Refining a nanobody against the sulfurtransferase TusA

Our target was the sulfurtransferase TusA from Alphaproteobacteria: MKYAVENKEIILDTSGTECPIPVLKARKLSQNLKDGCIVKVIATDPLAEVDFKHYCEQSQYIYLDCKKEKEKFIIRYKFKKKSS

Our starting nanobody, numbered sequentially along its chain, was: QVQLVESGGGLVQAGGSLRLSCAASRSDYHLYAMGWYRQAPGKQRELVADIYGASDTNYADSVKGRFTIARDNAKNTAYLQMNSLKPEDTAVYYCNAIRRAGRLEFLWGQGTQVTVSS

All the structures and binding outcomes here were computed, and none was measured.

We began with the starting design as the reference, our best so far. Bearing the D50E/R103N swaps, the binder was predicted to bind about as strongly as before. In CDR2, D50 had only grazed the target's L24 and R27, whereas the longer glutamate lay against L24 and formed a salt bridge with R27. In CDR3, N103 kept the arginine's contact with the target's H54 and added a hydrogen bond. These additions brought no net benefit, so the reference stayed.

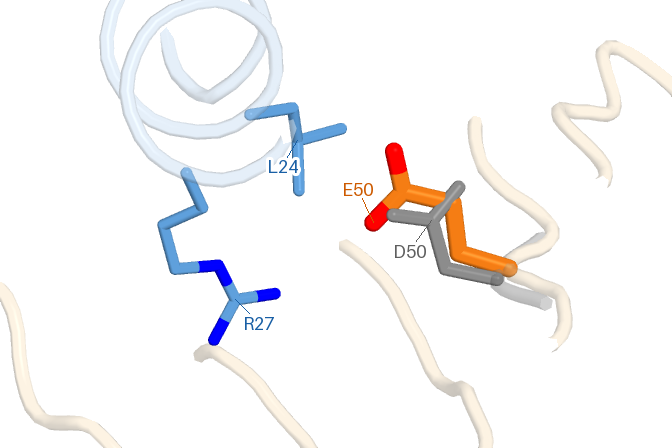
D50E is shown near the target's L24 and R27, with the old side chain in gray, the new one in orange and target residues in blue. In every panel, a dashed line is a polar contact in that particular model; the text goes by what most predictions agree on, which may be fewer bonds.

For the second step, our model estimated that A33V/R103N diminished binding. The binder's A33, in CDR1, had rested on the target's L24, and its R103 on H54. The variant could not be placed reliably on the target, so there were no new contacts to explain the loss. We kept neither swap.

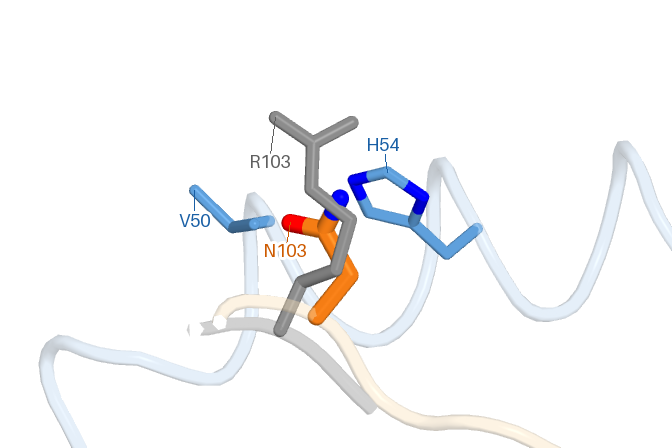
The binder's R103N is shown with the target's V50 and H54.

Next came A33V/N58W, scored against the target as a large gain in predicted affinity. Valine kept position 33 on the target's L24, with more nonpolar surface to offer. In CDR2, tryptophan gave up the asparagine's hydrogen bond to the target's K28 but stayed against it, plausibly because a broad ring suits lysine's long carbon chain. The binder's D50 also gained a salt bridge to K28, while its I98 lost contact with the target's P20. The pair shared the credit and became the reference.

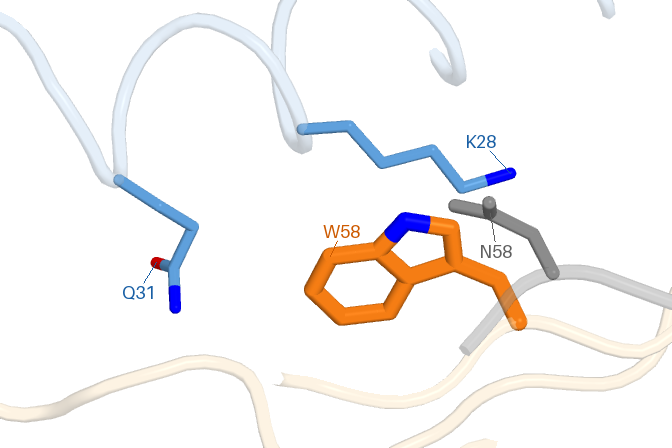
The binder's N58W is shown with the target's K28 and Q31.

Binding-wise, the Y52F/W58Y variant of step four was predicted to be severely impaired. In CDR2, Y52 had covered the target's nonpolar P20, I21 and L24, and W58 had lain along K28. Both positions stayed aromatic, one losing a hydroxyl and the other shrinking, yet no dependable complex emerged to show which mattered. The reference stood.

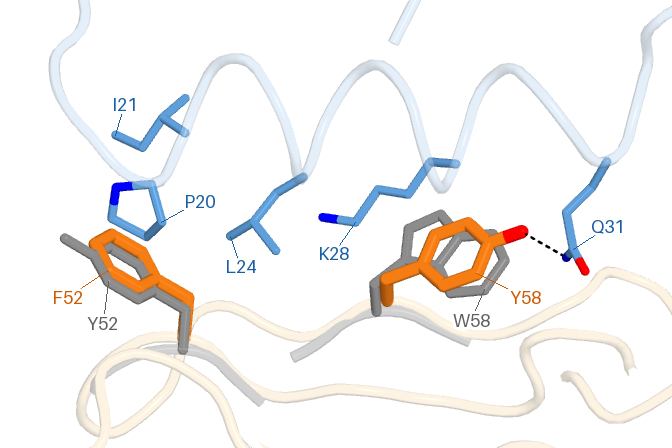
The binder's Y52F and W58Y are shown with the target's P20, I21, L24, K28 and Q31.

When we put Y52I/F106W into the binder, predicted affinity fell sharply. Of the target residues under Y52, isoleucine reached only L24. In CDR3, W106 touched the target's V23, H54, Y55 and Q58, just as phenylalanine had. Some contacts appeared elsewhere, but the binder's R100 lost its salt bridge to the target's D51. Poorer coverage of the nonpolar patch and that broken charge pair may both have hurt, and we dropped the variant.

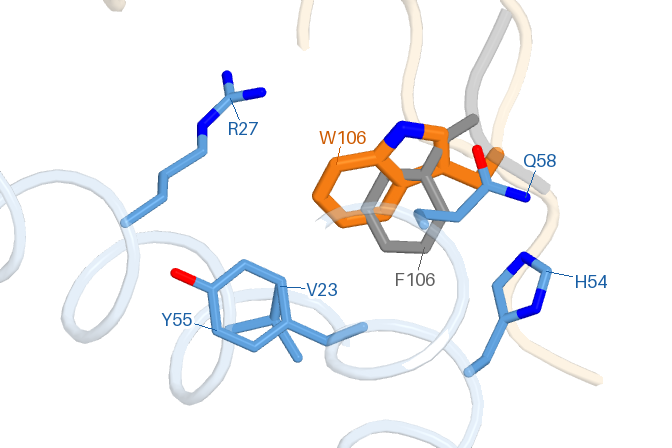
The binder's F106W is shown with the target's V23, R27, H54, Y55 and Q58.

Bearing Y32D/L104P, the binder in step six was expected to bind far less strongly. Y32 in CDR1 had leaned on the target's C19 and P20, and L104 in CDR3 on C19, V23 and D51. We had no trustworthy structure for this variant, and set it aside. A charge beside nonpolar residues, or a proline constraining the loop, could have been responsible.

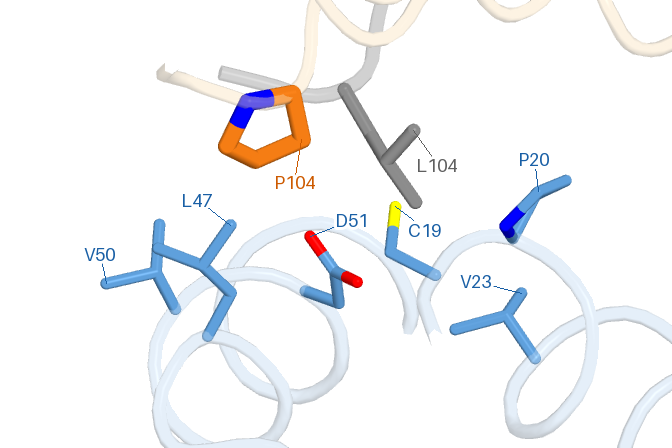
The binder's L104P is shown among target residues including C19, V23 and D51.

Our model estimated that the next pair, Y32L/D50E, boosted binding. Leucine at 32 let go of the target's C19 but stayed on P20. Glutamate at 50 kept the aspartate's salt bridges to the target's R27 and K28, and also reached L24. Its extra methylene may have let it serve both the charged and nonpolar parts of that helix, though D50E had been in a neutral pair earlier and Y32L may have contributed. This became the reference.

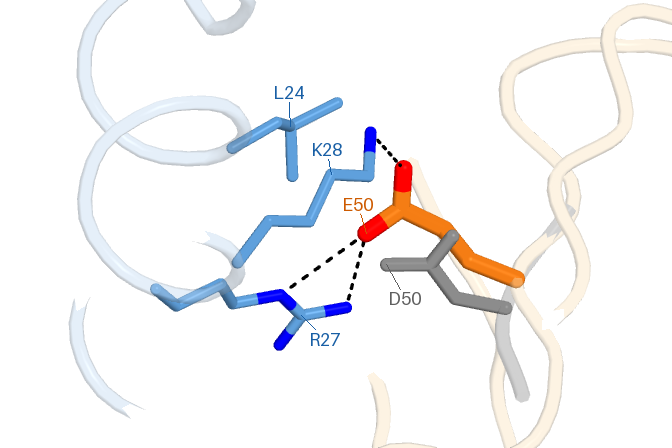
The binder's D50E is shown with the target's L24, R27 and K28.

Step eight, V33N/L104I, came out as a loss in predicted affinity. N33 still met the target's L24, but set a polar amide against a greasy side chain. I104 kept the target's V23 and D51 and made backbone hydrogen bonds to D51 and H54, while losing C19. The binder's E50 also shifted from L24 toward K28. Weaker nonpolar contact seemed a likely cost, and we retained the reference.

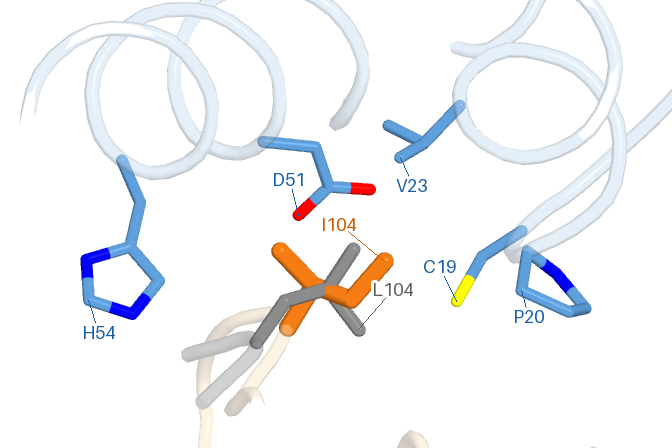
The binder's L104I is shown with the target's C19, P20, V23, D51 and H54.

In modelled binding, the W58Q/R103Y variant was badly impaired. Q58 in the binder hydrogen-bonded to the target's K28 but lacked the tryptophan's close fit against it. Y103 still touched the target's H54, without the arginine's hydrogen bond there or its salt bridge to E57. Despite new CDR3 contacts, the binder's E50 lost its bridge to K28 and its Y52 left L24. This suggested that CDR2 had loosened, and neither swap went forward.

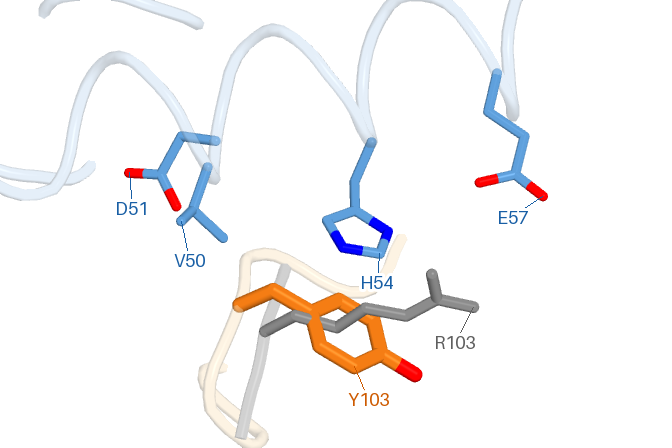
The binder's R103Y is shown with the target's V50, D51, H54 and E57.

When we introduced I98P/R100L into CDR3 at step ten, computed affinity dropped steeply. I98 had only skimmed the target's L24 and R27, while R100 had touched C19 and paired with D51. Leucine could not make that salt bridge, and proline may have distorted the loop, but the predicted complex was too uncertain to confirm either cause. The reference was unchanged.

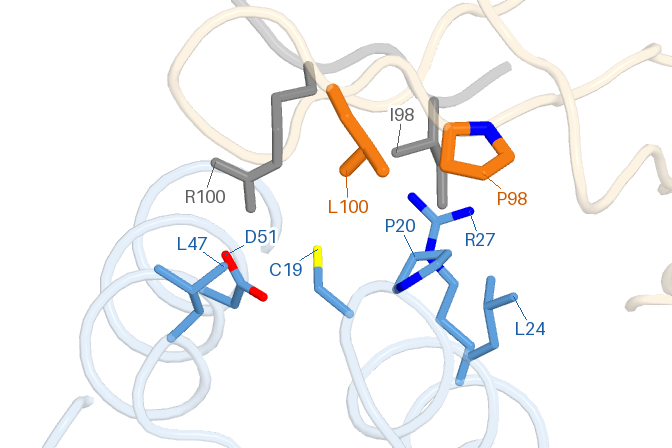
The binder's R100L and I98P are shown with target residues including C19, L24, R27 and D51.

With Y52H/F106Y, the binder was predicted to hold the target less strongly. H52 reached the same target residues as tyrosine, P20, I21 and L24, though with a smaller, more polar ring. Y106 kept the target's V23 and Q58 but lost Y55. Either added polarity or the lost aromatic contact could have cost binding, and we discarded both swaps.

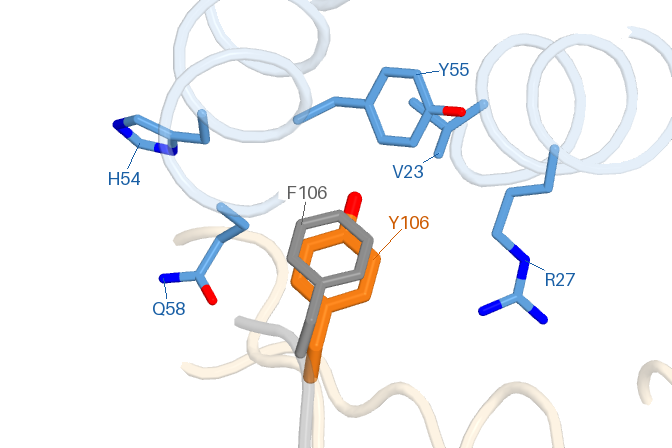
The binder's F106Y is shown with the target's V23, R27, H54, Y55 and Q58.

In step twelve, the model estimated that I98L/F106W greatly diminished binding. L98 picked up the target's P20. W106, however, left the target's V23 and Y55 for L24 and R27, staying against Q58 with a new backbone hydrogen bond. The larger ring perhaps fitted the phenylalanine's site poorly, though it had kept those contacts in step five. We stayed with the reference.

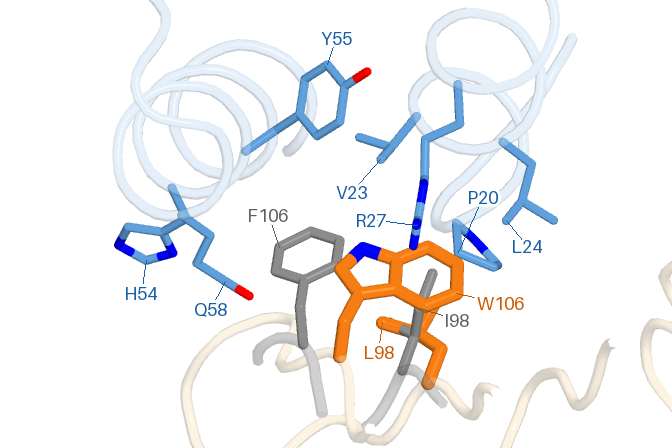
The binder's F106W and I98L are shown with target residues including P20, V23, L24, R27, Y55 and Q58.

Variant R103K/F106G was scored as a large loss in expected affinity. K103 remained on the target's H54 but lost the hydrogen bond and the bridge to E57. Glycine removed the ring that had met the target's V23, Y55 and Q58, leaving only a backbone hydrogen bond to Q58. The binder's R45 also came near the like-charged K82 of the target. Emptying the ring's site was a plausible cause, and the variant was dropped.

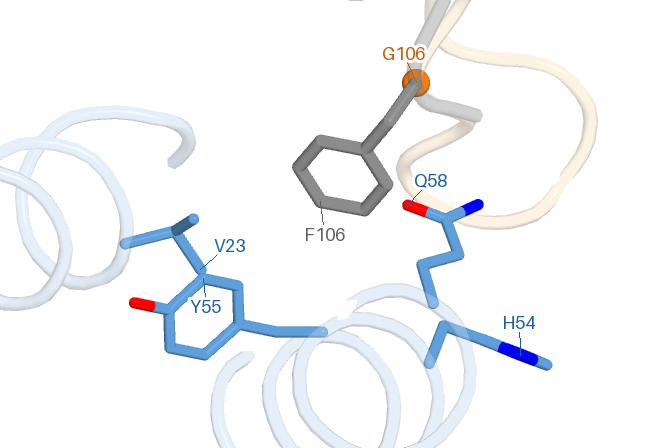
The binder's F106G is shown with the target's V23, H54, Y55 and Q58.

At step fourteen, predicted binding for N96Q/L104Y was heavily impaired. In CDR3, N96 had hydrogen-bonded to the target's R27, and L104 had sat against C19, V23 and D51. Both replacements were larger and might have crowded the interface, but no credible binding arrangement was found. The reference held.

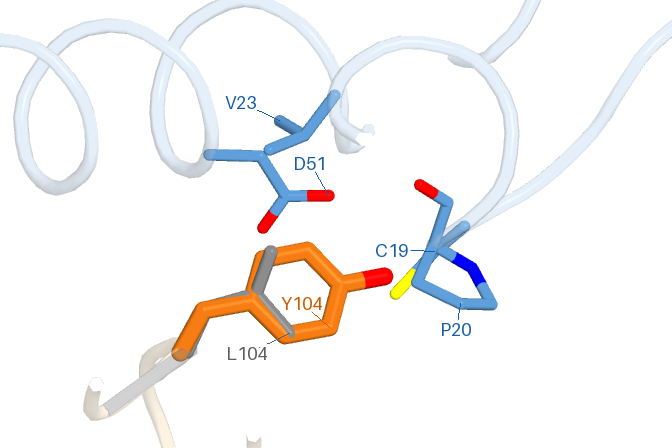
The binder's L104Y is shown with the target's C19, P20, V23 and D51, the variant laid onto the earlier design's pose.

When we put in N96D/R103N, predicted affinity rose. Aspartate at 96 turned the hydrogen bond with the target's R27 into a salt bridge at almost the same size. N103 gave up the bridge to the target's E57 but still touched and hydrogen-bonded to H54. The binder's L47 gained contact with R27, while its R45 approached the target's positive K82. Since R103N had appeared in neutral and losing pairs, the new charge pair was the likelier benefit, though it was never isolated. This became the reference.

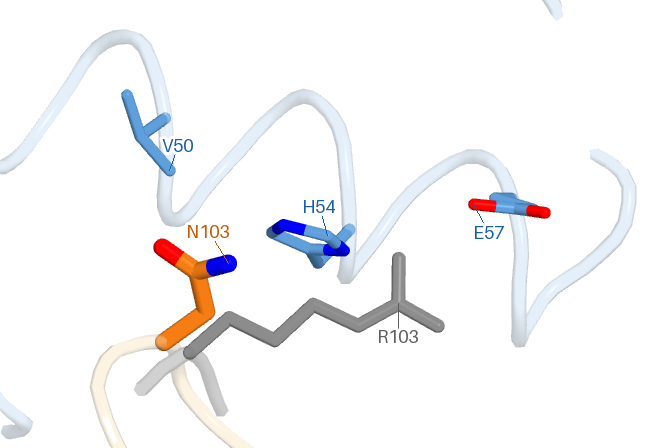
The binder's R103N is shown with the target's V50, H54 and E57.

Carrying L104M/F106V, the binder of step sixteen was computed to bind much less strongly. M104 kept the target's V23 but lost C19 and D51. V106 retained only the target's Q58, with a backbone hydrogen bond, and no longer reached V23, H54 or Y55. CDR3 covered less of the target, which probably accounted for the fall, so we kept the reference.

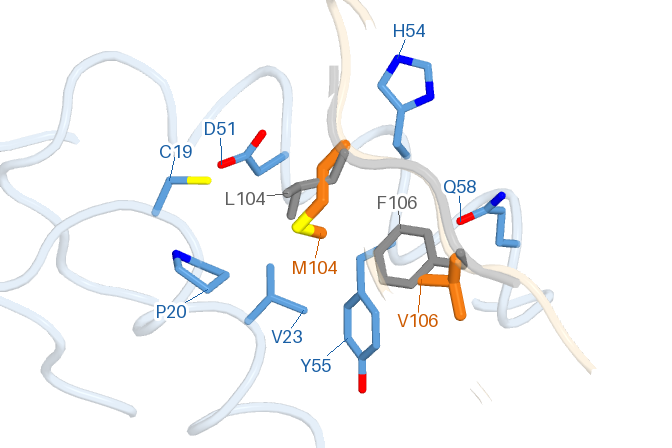
The binder's L104M and F106V are shown with the target's C19, P20, V23, D51, H54, Y55 and Q58.

Our model estimated that W58Y/F106Y weakened binding. The binder's Y58 still lay on the target's K28, with a smaller ring. Y106 kept the target's Y55 and Q58 but lost V23 and H54. As in step eleven, tyrosine made only some of the phenylalanine's contacts, hinting that its hydroxyl was awkward here. Neither swap was kept.

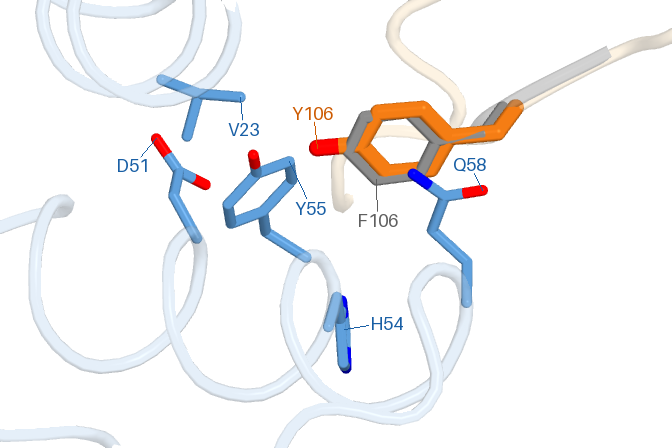
The binder's F106Y is shown with the target's V23, D51, H54, Y55 and Q58.

Step eighteen, V33I/L104Y, registered a large loss in predicted affinity. The binder's V33 had rested on the target's L24, and its L104 on C19, V23 and D51. As with the earlier L104Y variant, the model could not settle on a complex. Tyrosine may have been too bulky at 104, although both attempts included another swap. The reference remained.

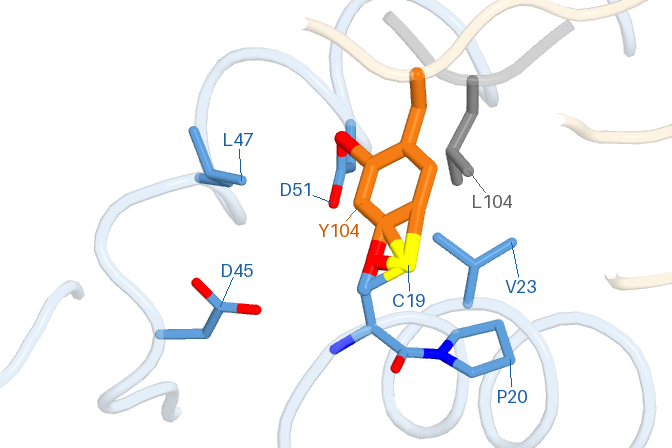
The binder's L104Y is shown with the target's C19, P20, V23, D45, L47 and D51.

The best design was therefore the reference from step fifteen, carrying Y32L/A33V/D50E/N58W/N96D/R103N. It had a confidently modelled interface and was predicted to bind far better than the start. Its sequence was: QVQLVESGGGLVQAGGSLRLSCAASRSDYHLLVMGWYRQAPGKQRELVAEIYGASDTWYADSVKGRFTIARDNAKNTAYLQMNSLKPEDTAVYYCDAIRRAGNLEFLWGQGTQVTVSS

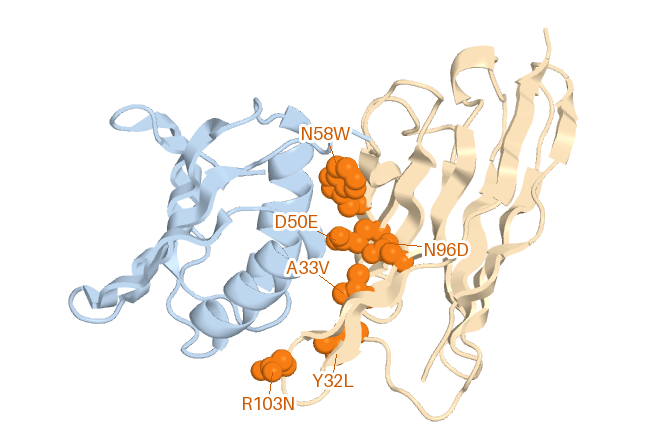
The whole final complex is shown with the target in pale blue, the binder in pale orange and the side chains that differ from the start as orange spheres.

So what did this target want? Because swaps came in pairs, each preference was an inference. The predictions favored nonpolar cover over the target's P20, I21 and L24, supplied by the binder's L32, V33 and Y52. They favored acidic residues facing the target's R27 and K28, with the binder's E50 reaching both and D96 pairing with R27, and a broad tryptophan at binder position 58 along K28.

Further along CDR3, they favored keeping R100 opposite the target's D51, a leucine at 104 against C19 and V23, and a phenylalanine at 106 against V23, H54, Y55 and Q58. Position 103 looked more tolerant, with arginine or asparagine able to hydrogen-bond to the target's H54.

The predictions argued against prolines in CDR3, polar side chains at binder positions 32 and 33, and smaller residues at 58. Every variant that replaced the binder's Y52, L104 or F106 also fared worse, even when the swap looked conservative, so the predictions favored leaving those side chains in place.